The target is a homeobox domain-containing protein from the rotifer Adineta ricciae, and the sequence used here may be just one domain of it. The binder is a helical miniprotein of 82 residues.

Target sequence: MIDNIQYWNYLARCASALKQVEHRLTNEQIIYLNQYYTVKKTPSVSEIQLICAKFNMKGIWWLVDIEYWFCGRRLAEEEIQQRRRLAKKAAA

Starting binder: DEEEEEEELLLADLGGDPRLRRAAKRMRKKLRDFEDFIEFRYSRGQISEEEYEALMKELRQARRAFRRFLRAALREARRRAA

Structure prediction before any mutation:
Amino acid sequence: MIDNIQYWNYLARCASALKQVEHRLTNEQIIYLNQYYTVKKTPSVSEIQLICAKFNMKGIWWLVDIEYWFCGRRLAEEEIQQRRRLAKKAAA
Amino acid sequence: DEEEEEEELLLADLGGDPRLRRAAKRMRKKLRDFEDFIEFRYSRGQISEEEYEALMKELRQARRAFRRFLRAALREARRRAA
Repeated sequence: MIDNIQYWNYLARCASALKQVEHRLTNEQIIYLNQYYTVKKTPSVSEIQLICAKFNMKGIWWLVDIEYWFCGRRLAEEEIQQRRRLAKKAAA
Repeated sequence: DEEEEEEELLLADLGGDPRLRRAAKRMRKKLRDFEDFIEFRYSRGQISEEEYEALMKELRQARRAFRRFLRAALREARRRAA
């Protein structure tokens, strides 16, 4: 069972991993992932496995990388939205 | 646990090859990341018990392969030192 500290450590790894994962992907793969994200921001494990199969990725290592991409992408979106809210508040 | 302690001892004993030791540490980190991924999804109800068991089986297989790699590397280091 994962406690709150393990969960926050997991999120921190996801936040730091986004750019590292994208360095291992082609531009076409990154475009596909961003398009997928507009449809579903938290794919199931089965859906991650299908994405890995589409990319011809084998082994457990890629499952974690794609999971981290989606998790990091969600955190980046939240950060951007938070910055926009703070900027609007300051300009008012 | 006992297996993680063995892995740490094997990593310490890699005979002073810093590239091999760094590669081994990266592999161990990825195994921990995979376990955390499985546990996080399971605790959130995002995978079934059947999927959890299948993924944990893959993790256990990968850990056994990693330990075989470490032991082979250590044997090679001892041969070189002799």

The site on the target runs from the N-terminal Met1 and Ile2, past helical Tyr7, Tyr10 and Arg13, to a loop around Pro43 and a nonpolar stretch that includes Val45, Ile60, Trp61, Leu63 and Val64. Arg24, Asp65, Glu67 and Tyr68 add charged and polar groups. The binder meets this surface mainly with its second helix.

Every structure and effect on binding below is a model's prediction, plausible perhaps, but never measured. Each round edits the binder and compares the result with the parent sequence, meaning the best design so far.

What does F37M, in the binder's second helix, do to the starting design? It raises predicted affinity, and the variant becomes the parent sequence. Phe37 lies against the target's Val45, Leu63 and Glu67, whereas Met37 keeps only Glu67. Fewer contacts do not explain a gain, though a flexible chain may fit here more easily than a rigid ring.

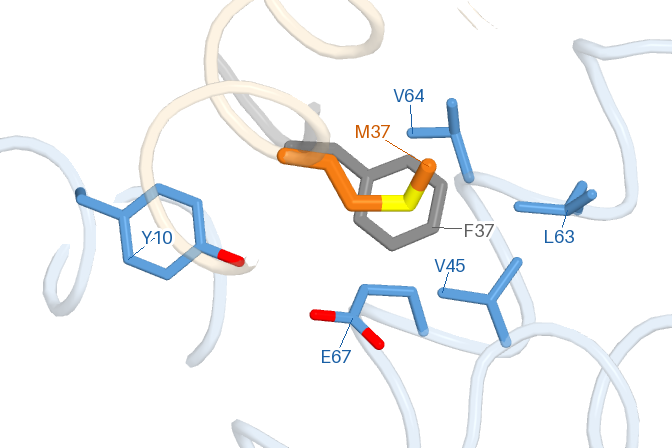
F37M near the target's Val45, Leu63 and Glu67, with the old side chain gray, the new one orange and target residues blue. These views use one predicted model apiece and draw its polar contacts as dashes; the text counts only contacts that most of the models share.

How does the binder fare with L9A, E39K and F40H together? It underperforms badly in silico, and the parent sequence stays. Phe40 rests on the target's Ile2, Tyr7 and Tyr10, while neither Leu9, in the first helix, nor Glu39 touches the target consistently. The variant cannot be placed reliably on the target, so there are no new contacts to read, and no single edit can be blamed.

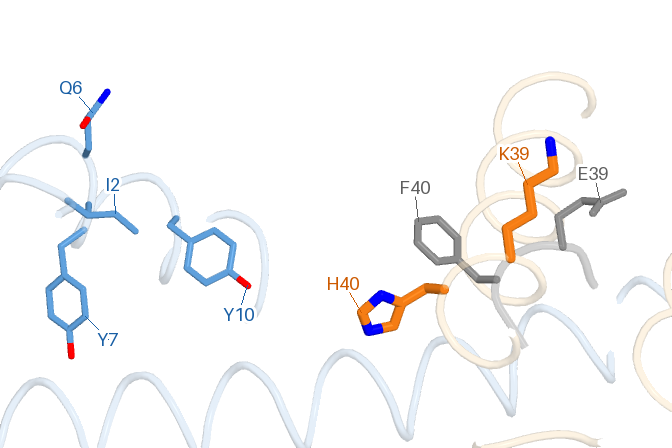
F40H and E39K beside the target's Ile2, Tyr7 and Tyr10.

What follows from D36I and S43E, both in the second helix? The pair is superior by the score and is carried forward. Binder Asp36 touches the target's Tyr10 and forms a salt bridge with Arg13; Ile36 gives up that bridge and packs against Ile2 and Tyr10. Where binder Ser43 only grazes Ile2, Glu43 hydrogen-bonds to its backbone. Nearby, binder Lys29, Lys30 and Asp33 gain contact with the target's Arg13, Tyr68 and Tyr10 respectively, while Phe40 leaves Tyr10. Either the nonpolar packing or the new hydrogen bond could account for the gain.

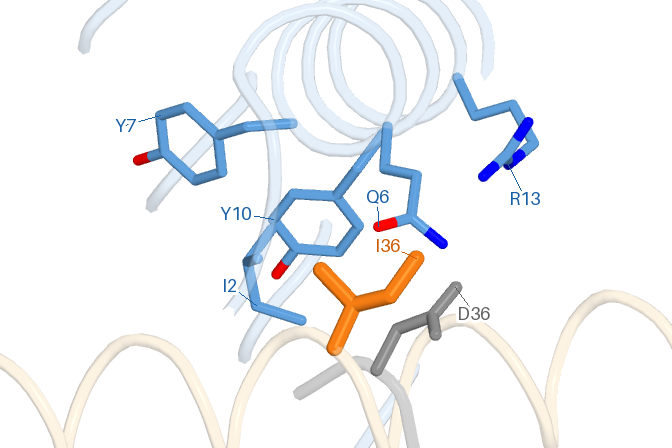
D36I among the target's Ile2, Tyr10 and Arg13.

Would F34D with R41H help or hurt? It is expected to hurt greatly, and both edits are dropped. In the parent sequence, Phe34 covers the target's Ile60, Leu63 and Val64. Binder Arg41 hydrogen-bonds to the target's Pro43 backbone, leans on Val45 and pairs with Glu67. The variant has no trustworthy bound arrangement. A carboxylate is costly to bury against nonpolar groups, and histidine lacks arginine's reach and dependable charge, so either edit could be responsible.

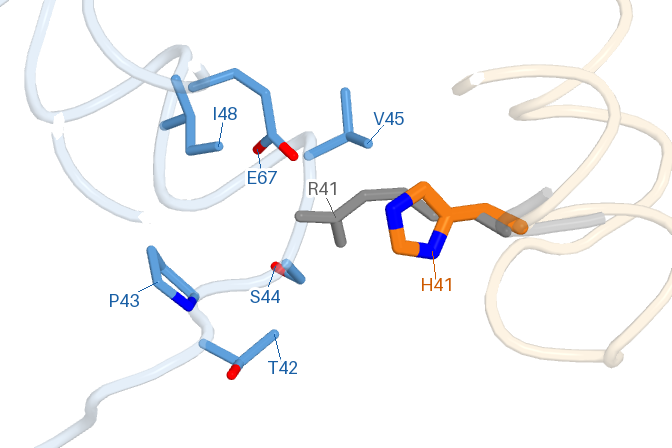
R41H, laid onto the earlier design's pose, near the target's Pro43, Val45 and Glu67.

What about D33Y, I36M and E43T along the second helix? Predicted affinity is much lower, so the parent sequence stands. Binder Asp33 touches the target's Tyr10, forms a salt bridge with Arg13 and hydrogen-bonds to Tyr68. Tyr33 still meets Arg13 and Tyr68, with a backbone hydrogen bond to the latter, but cannot supply the charge. Met36 trades the target's Ile2 for Arg13, and Thr43 loses the bond to the Ile2 backbone.

Binder Phe40 regains Tyr10, but Lys29 and Lys30 both shed contacts. The lost polar interactions are a likely cause, although their shares cannot be separated.

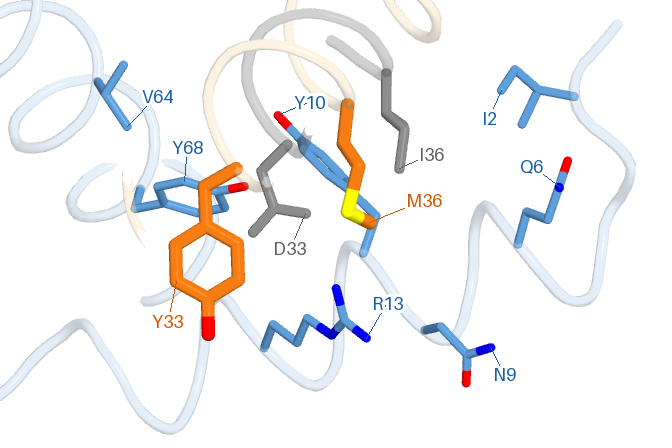
D33Y and I36M facing the target's Ile2, Tyr10, Arg13 and Tyr68.

What happens with R41M alone? The variant is far inferior by the score and is set aside. Methionine is long enough to mimic part of binder Arg41, but it can neither donate a hydrogen bond to the target's Pro43 backbone nor balance the charge of Glu67. No dependable complex emerges, which suggests that arginine's charged end helps hold the binder in place.

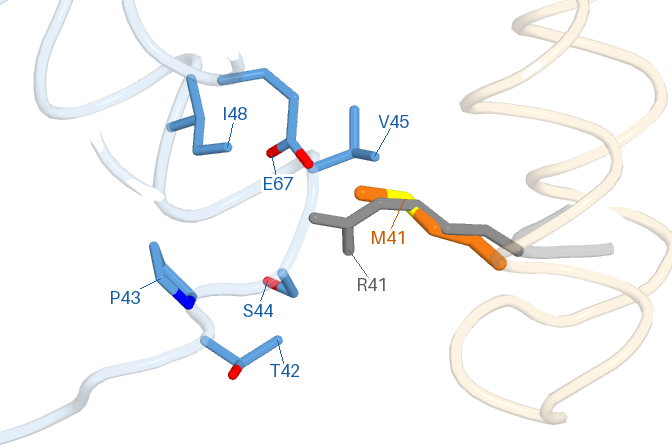
R41M beside the target's Pro43, Val45 and Glu67.

And F40H on its own? It outperforms the parent sequence in silico and replaces it. By now binder Phe40 packs only on the target's Tyr7. His40 keeps that contact and adds a hydrogen bond, so a smaller, polar ring may suit this tyrosine. The same edit was part of the second round, whose poor result therefore probably came from the other edits, their combination or the earlier background.

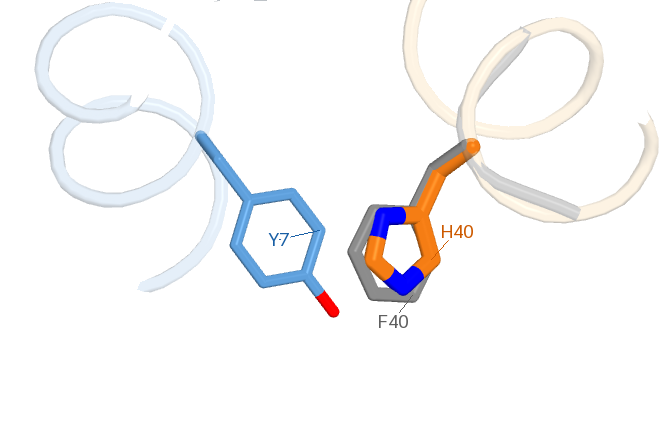
F40H next to the target's Tyr7.

How do E39T and E43R, both near the target's N-terminus, compare? Predicted affinity is essentially unchanged, and neither is kept. Binder Thr39 touches the target's Ile2 just as Glu39 does. Arg43 preserves the hydrogen bond to the Ile2 backbone and also packs on that residue, while binder Met37 picks up Tyr10. A backbone offers both donors and acceptors, which may explain why either charge is tolerated at binder position 43.

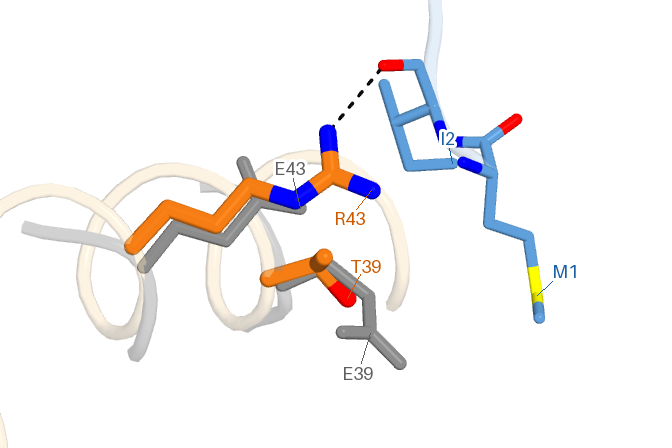
E43R and E39T by the target's Met1 and Ile2.

What is the effect of K30E in the second helix with L59I in the third? The pair is expected to hurt severely and is discarded. Binder Lys30 lies along the target's Trp61, Val64 and Tyr68 and forms a salt bridge with Asp65, despite the like charge of Arg24 nearby. Binder Leu59 hardly reaches the target's Ile60. The model finds no convincing placement for the variant. Repulsion between Glu30 and the target's Asp65 is the likelier explanation, though L59I could also disturb the binder's own packing.

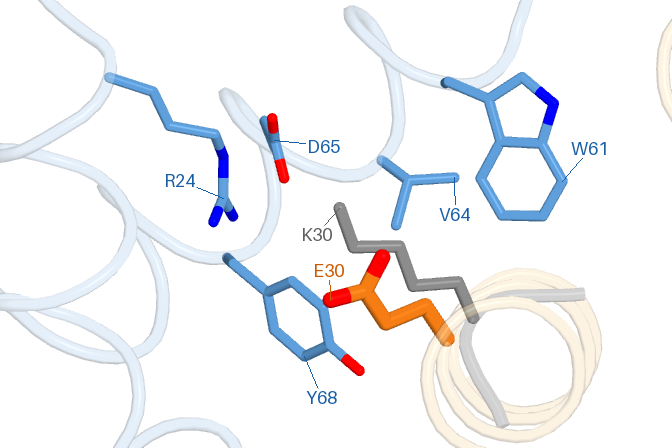
K30E amid the target's Arg24, Trp61, Val64, Asp65 and Tyr68.

Where do I36D, E43R and L55V lead? They lead to a far inferior design by the score, and the parent sequence remains. Its Ile36 packs on the target's Ile2 and Tyr10, its Glu43 bonds to the Ile2 backbone, and its Leu55, in the third helix, touches Val45. The variant's position on the target is uncertain. Since Arg43 was tolerated earlier, suspicion falls on returning a charge to binder position 36, shortening Leu55, or both.

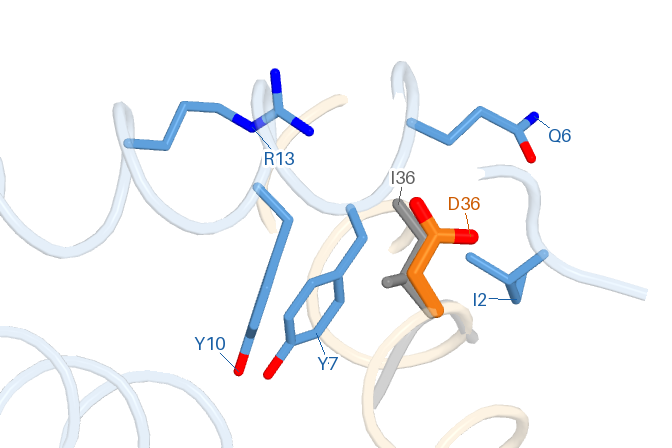
I36D, laid onto the earlier design's pose, near the target's Ile2, Tyr10 and Arg13.

What does the single edit F34T do? It lowers predicted affinity and is not adopted. Binder Phe34 spans the target's Ile60, Leu63 and Val64, but Thr34 reaches only Ile60. Binder Ala62 also loses Ile60, and Glu43 loses its bond to the Ile2 backbone, although Met37 gains Tyr10. A small, partly polar side chain seems unable to cover this nonpolar patch.

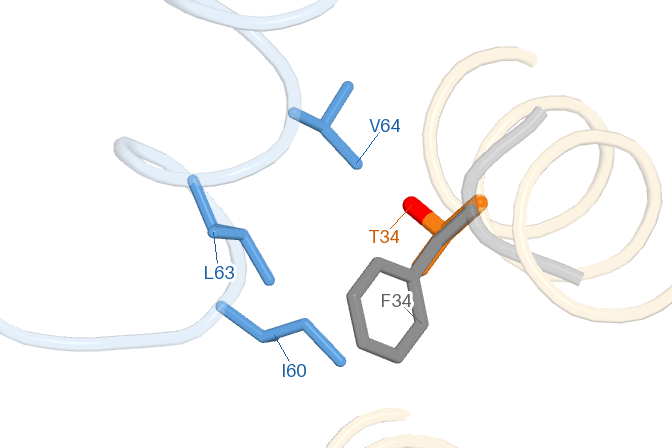
F34T opposite the target's Ile60, Leu63 and Val64.

How does K30T perform alongside E58S? The variant underperforms in silico, leaving the parent sequence in place. Binder Thr30 retains the target's Trp61 and Val64 and is free of the like-charge encounter with Arg24, but it loses Tyr68 and the salt bridge to Asp65. Position 58, in the binder's third helix, makes no lasting contact before or after. This points to lysine's length and charge being worth more than any repulsion they bring.

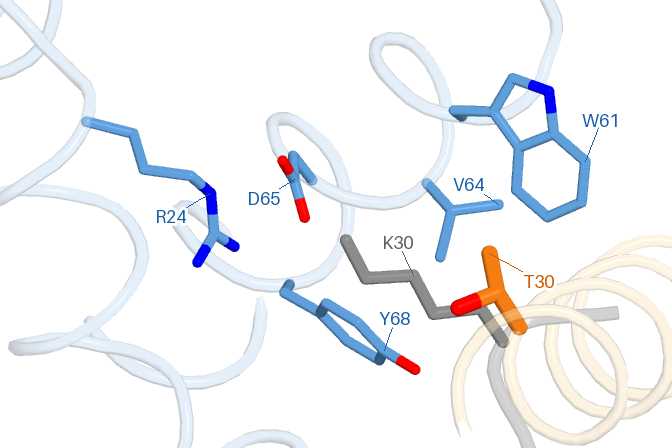
K30T near the target's Arg24, Trp61, Val64, Asp65 and Tyr68.

What if F34T comes with I47V and E58R? Predicted affinity is far lower, and none of them is retained. Binder Thr34 touches the target's Ile60 and Val64 but misses Leu63. Val47, in the loop after the binder's second helix, packs on the target's Val45, which Ile47 merely brushes. Binder Arg58 skims the target's Gln49, Gly59, Ile60 and Leu63, where Glu58 has no regular partner. Losing the ring probably costs something again, but the contacts do not explain the larger drop.

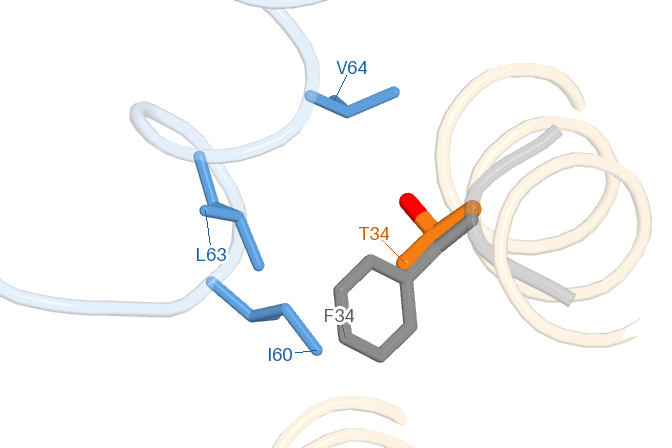
F34T with the target's Ile60, Leu63 and Val64.

What comes of H40L with E51T? The variant is level with the parent sequence by the score and is not taken up. Binder Leu40 cannot hydrogen-bond to the target's Tyr7 as His40 does, but it packs on both Tyr7 and Tyr10, and binder Arg44 now bonds to Tyr7. In the third helix, Thr51 loses the faint contact of Glu51 with the target's Ser46. The gains may offset the losses, so histidine does not appear to be the only option.

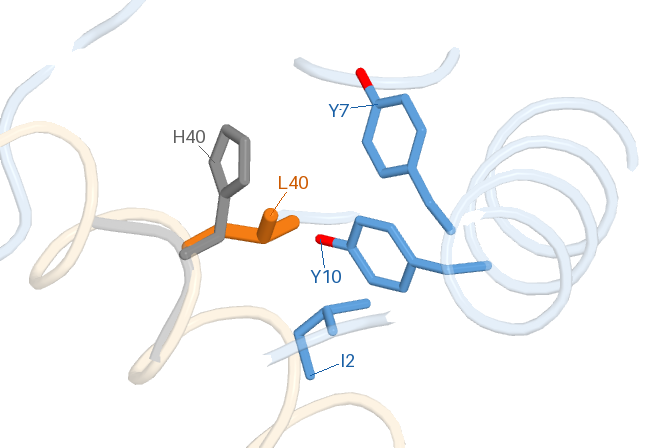
H40L beside the target's Ile2, Tyr7 and Tyr10.

How do K29Q, E39K and I47V fare together? They are expected to help, and this variant becomes the parent sequence. Each binder position keeps its target partner: Gln29 lies on Arg13, Lys39 lies on Ile2, and Val47 just grazes Val45. Binder Met37 adds a contact with Tyr10. Removing a positive charge beside the target's Arg13 is a plausible benefit, but the contacts change little and no edit is isolated.

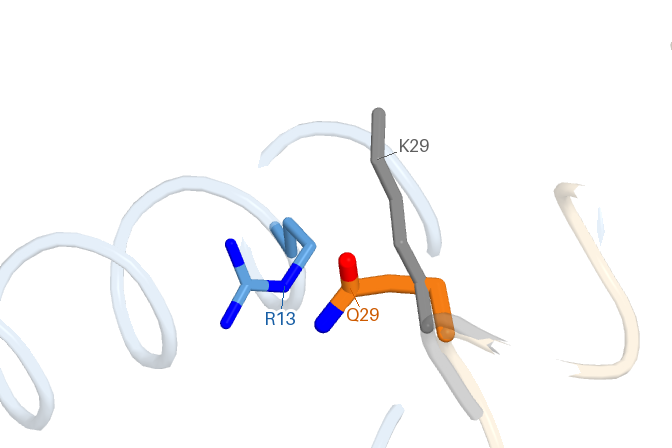
K29Q next to the target's Arg13.

What does R41I do in this background? It underperforms by a wide margin in silico, so arginine stays. Binder Ile41 has only a glancing contact with the target's Val45, and both the Pro43 hydrogen bond and the Glu67 salt bridge are gone. Together with the methionine result, this implies that nonpolar bulk cannot replace a long, positively charged hydrogen-bond donor here.

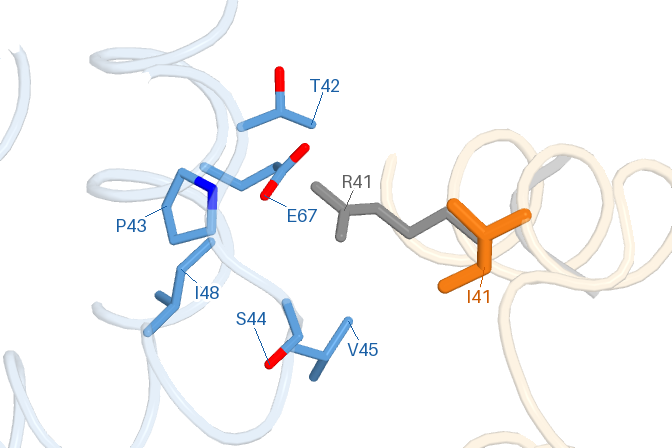
R41I near the target's Pro43, Val45 and Glu67.

What results from F34N combined with H40F? The pair is inferior by the score and is left behind. Binder Asn34 touches the target's Ile60 and Val64, as Phe34 does in this parent sequence, and adds a hydrogen bond to the Ile60 backbone. Phe40, like His40, packs on the target's Tyr7. Binder Met37 gains Leu63, while Lys30 loses Tyr68. The new bond may not repay the smaller nonpolar surface, but undoing F40H could also explain the decline.

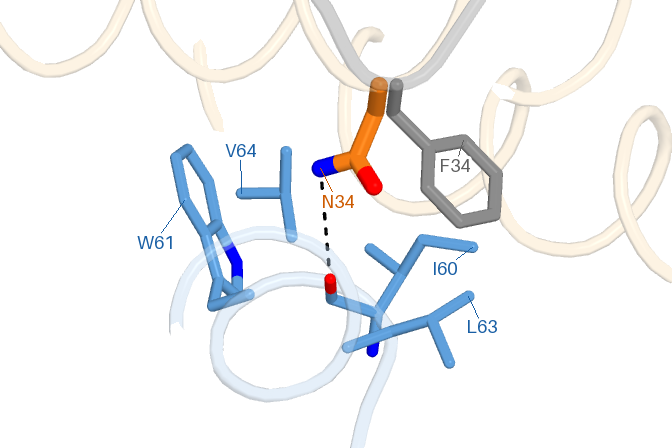
F34N facing the target's Ile60, Leu63 and Val64.

What do E58F and F69Y, both in the third helix, contribute? Predicted affinity stays about the same, and so does the parent sequence. Binder Glu58 now touches the target's Ile60, and Phe58 extends that to Leu63; position 69 has no persistent contact either way. Binder Phe34 gains Val45 and Ile36 gains Tyr7. However, binder Arg41 loses the target's Pro43 and Val45 and comes near the like-charged Arg74, which may cancel the extra packing.

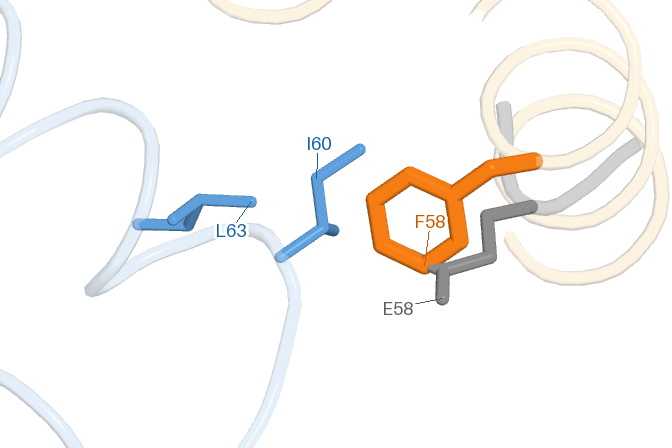
E58F against the target's Ile60 and Leu63.

And what does E58F do without F69Y? It ties with the parent sequence in silico and is not carried forward. Phe58 again packs on the target's Ile60 and Leu63, and binder Phe66 gains Trp61. Binder Arg41 again leaves Pro43 and Val45 and approaches Arg74, while keeping its bridge to Glu67. The shift thus follows E58F, suggesting that added packing here comes at the expense of the arginine's fit.

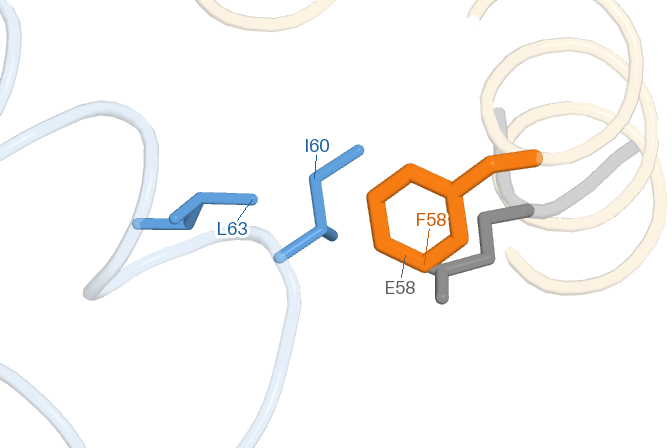
E58F alone, with the target's Ile60 and Leu63.

The best design overall is the one made with K29Q, E39K and I47V, which also carries F37M, D36I, S43E and F40H. It is far superior to the starting binder by the score, and its interface is predicted with confidence.

Final binder: DEEEEEEELLLADLGGDPRLRRAAKRMRQKLRDFEIMIKHRYERGQVSEEEYEALMKELRQARRAFRRFLRAALREARRRAA

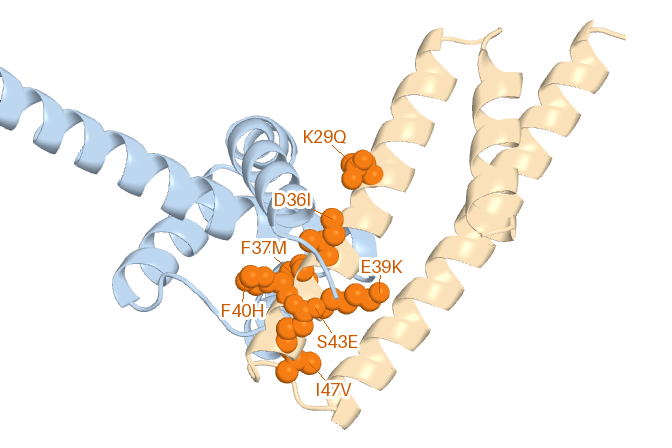
The whole final complex, with the target pale blue, the binder pale orange and the side chains that differ from the start as orange spheres.

For this target, the predictions favor a helix that pairs charges at specific points and covers the nonpolar surface between them. The clearest preferences are arginine at binder position 41, reaching the target's Glu67 and Pro43 backbone, and a large nonpolar ring at 34, over Ile60 and Val64. Grouped edits also support lysine at 30, for the target's Asp65 and Trp61, and aspartate at 33, for Arg13 and Tyr68.

Methionine is favored over phenylalanine at binder position 37, and histidine over phenylalanine at 40, where leucine also seems acceptable. Less certainly, the predictions favor isoleucine at 36, against the target's Ile2 and Tyr10, a long polar side chain at 43 that can bond to the Ile2 backbone, and neutral glutamine at 29 beside Arg13. They weigh against nonpolar replacements at 41, small or polar ones at 34, and removing or reversing the charge at 30, while an aromatic ring at 58 brings no net predicted gain.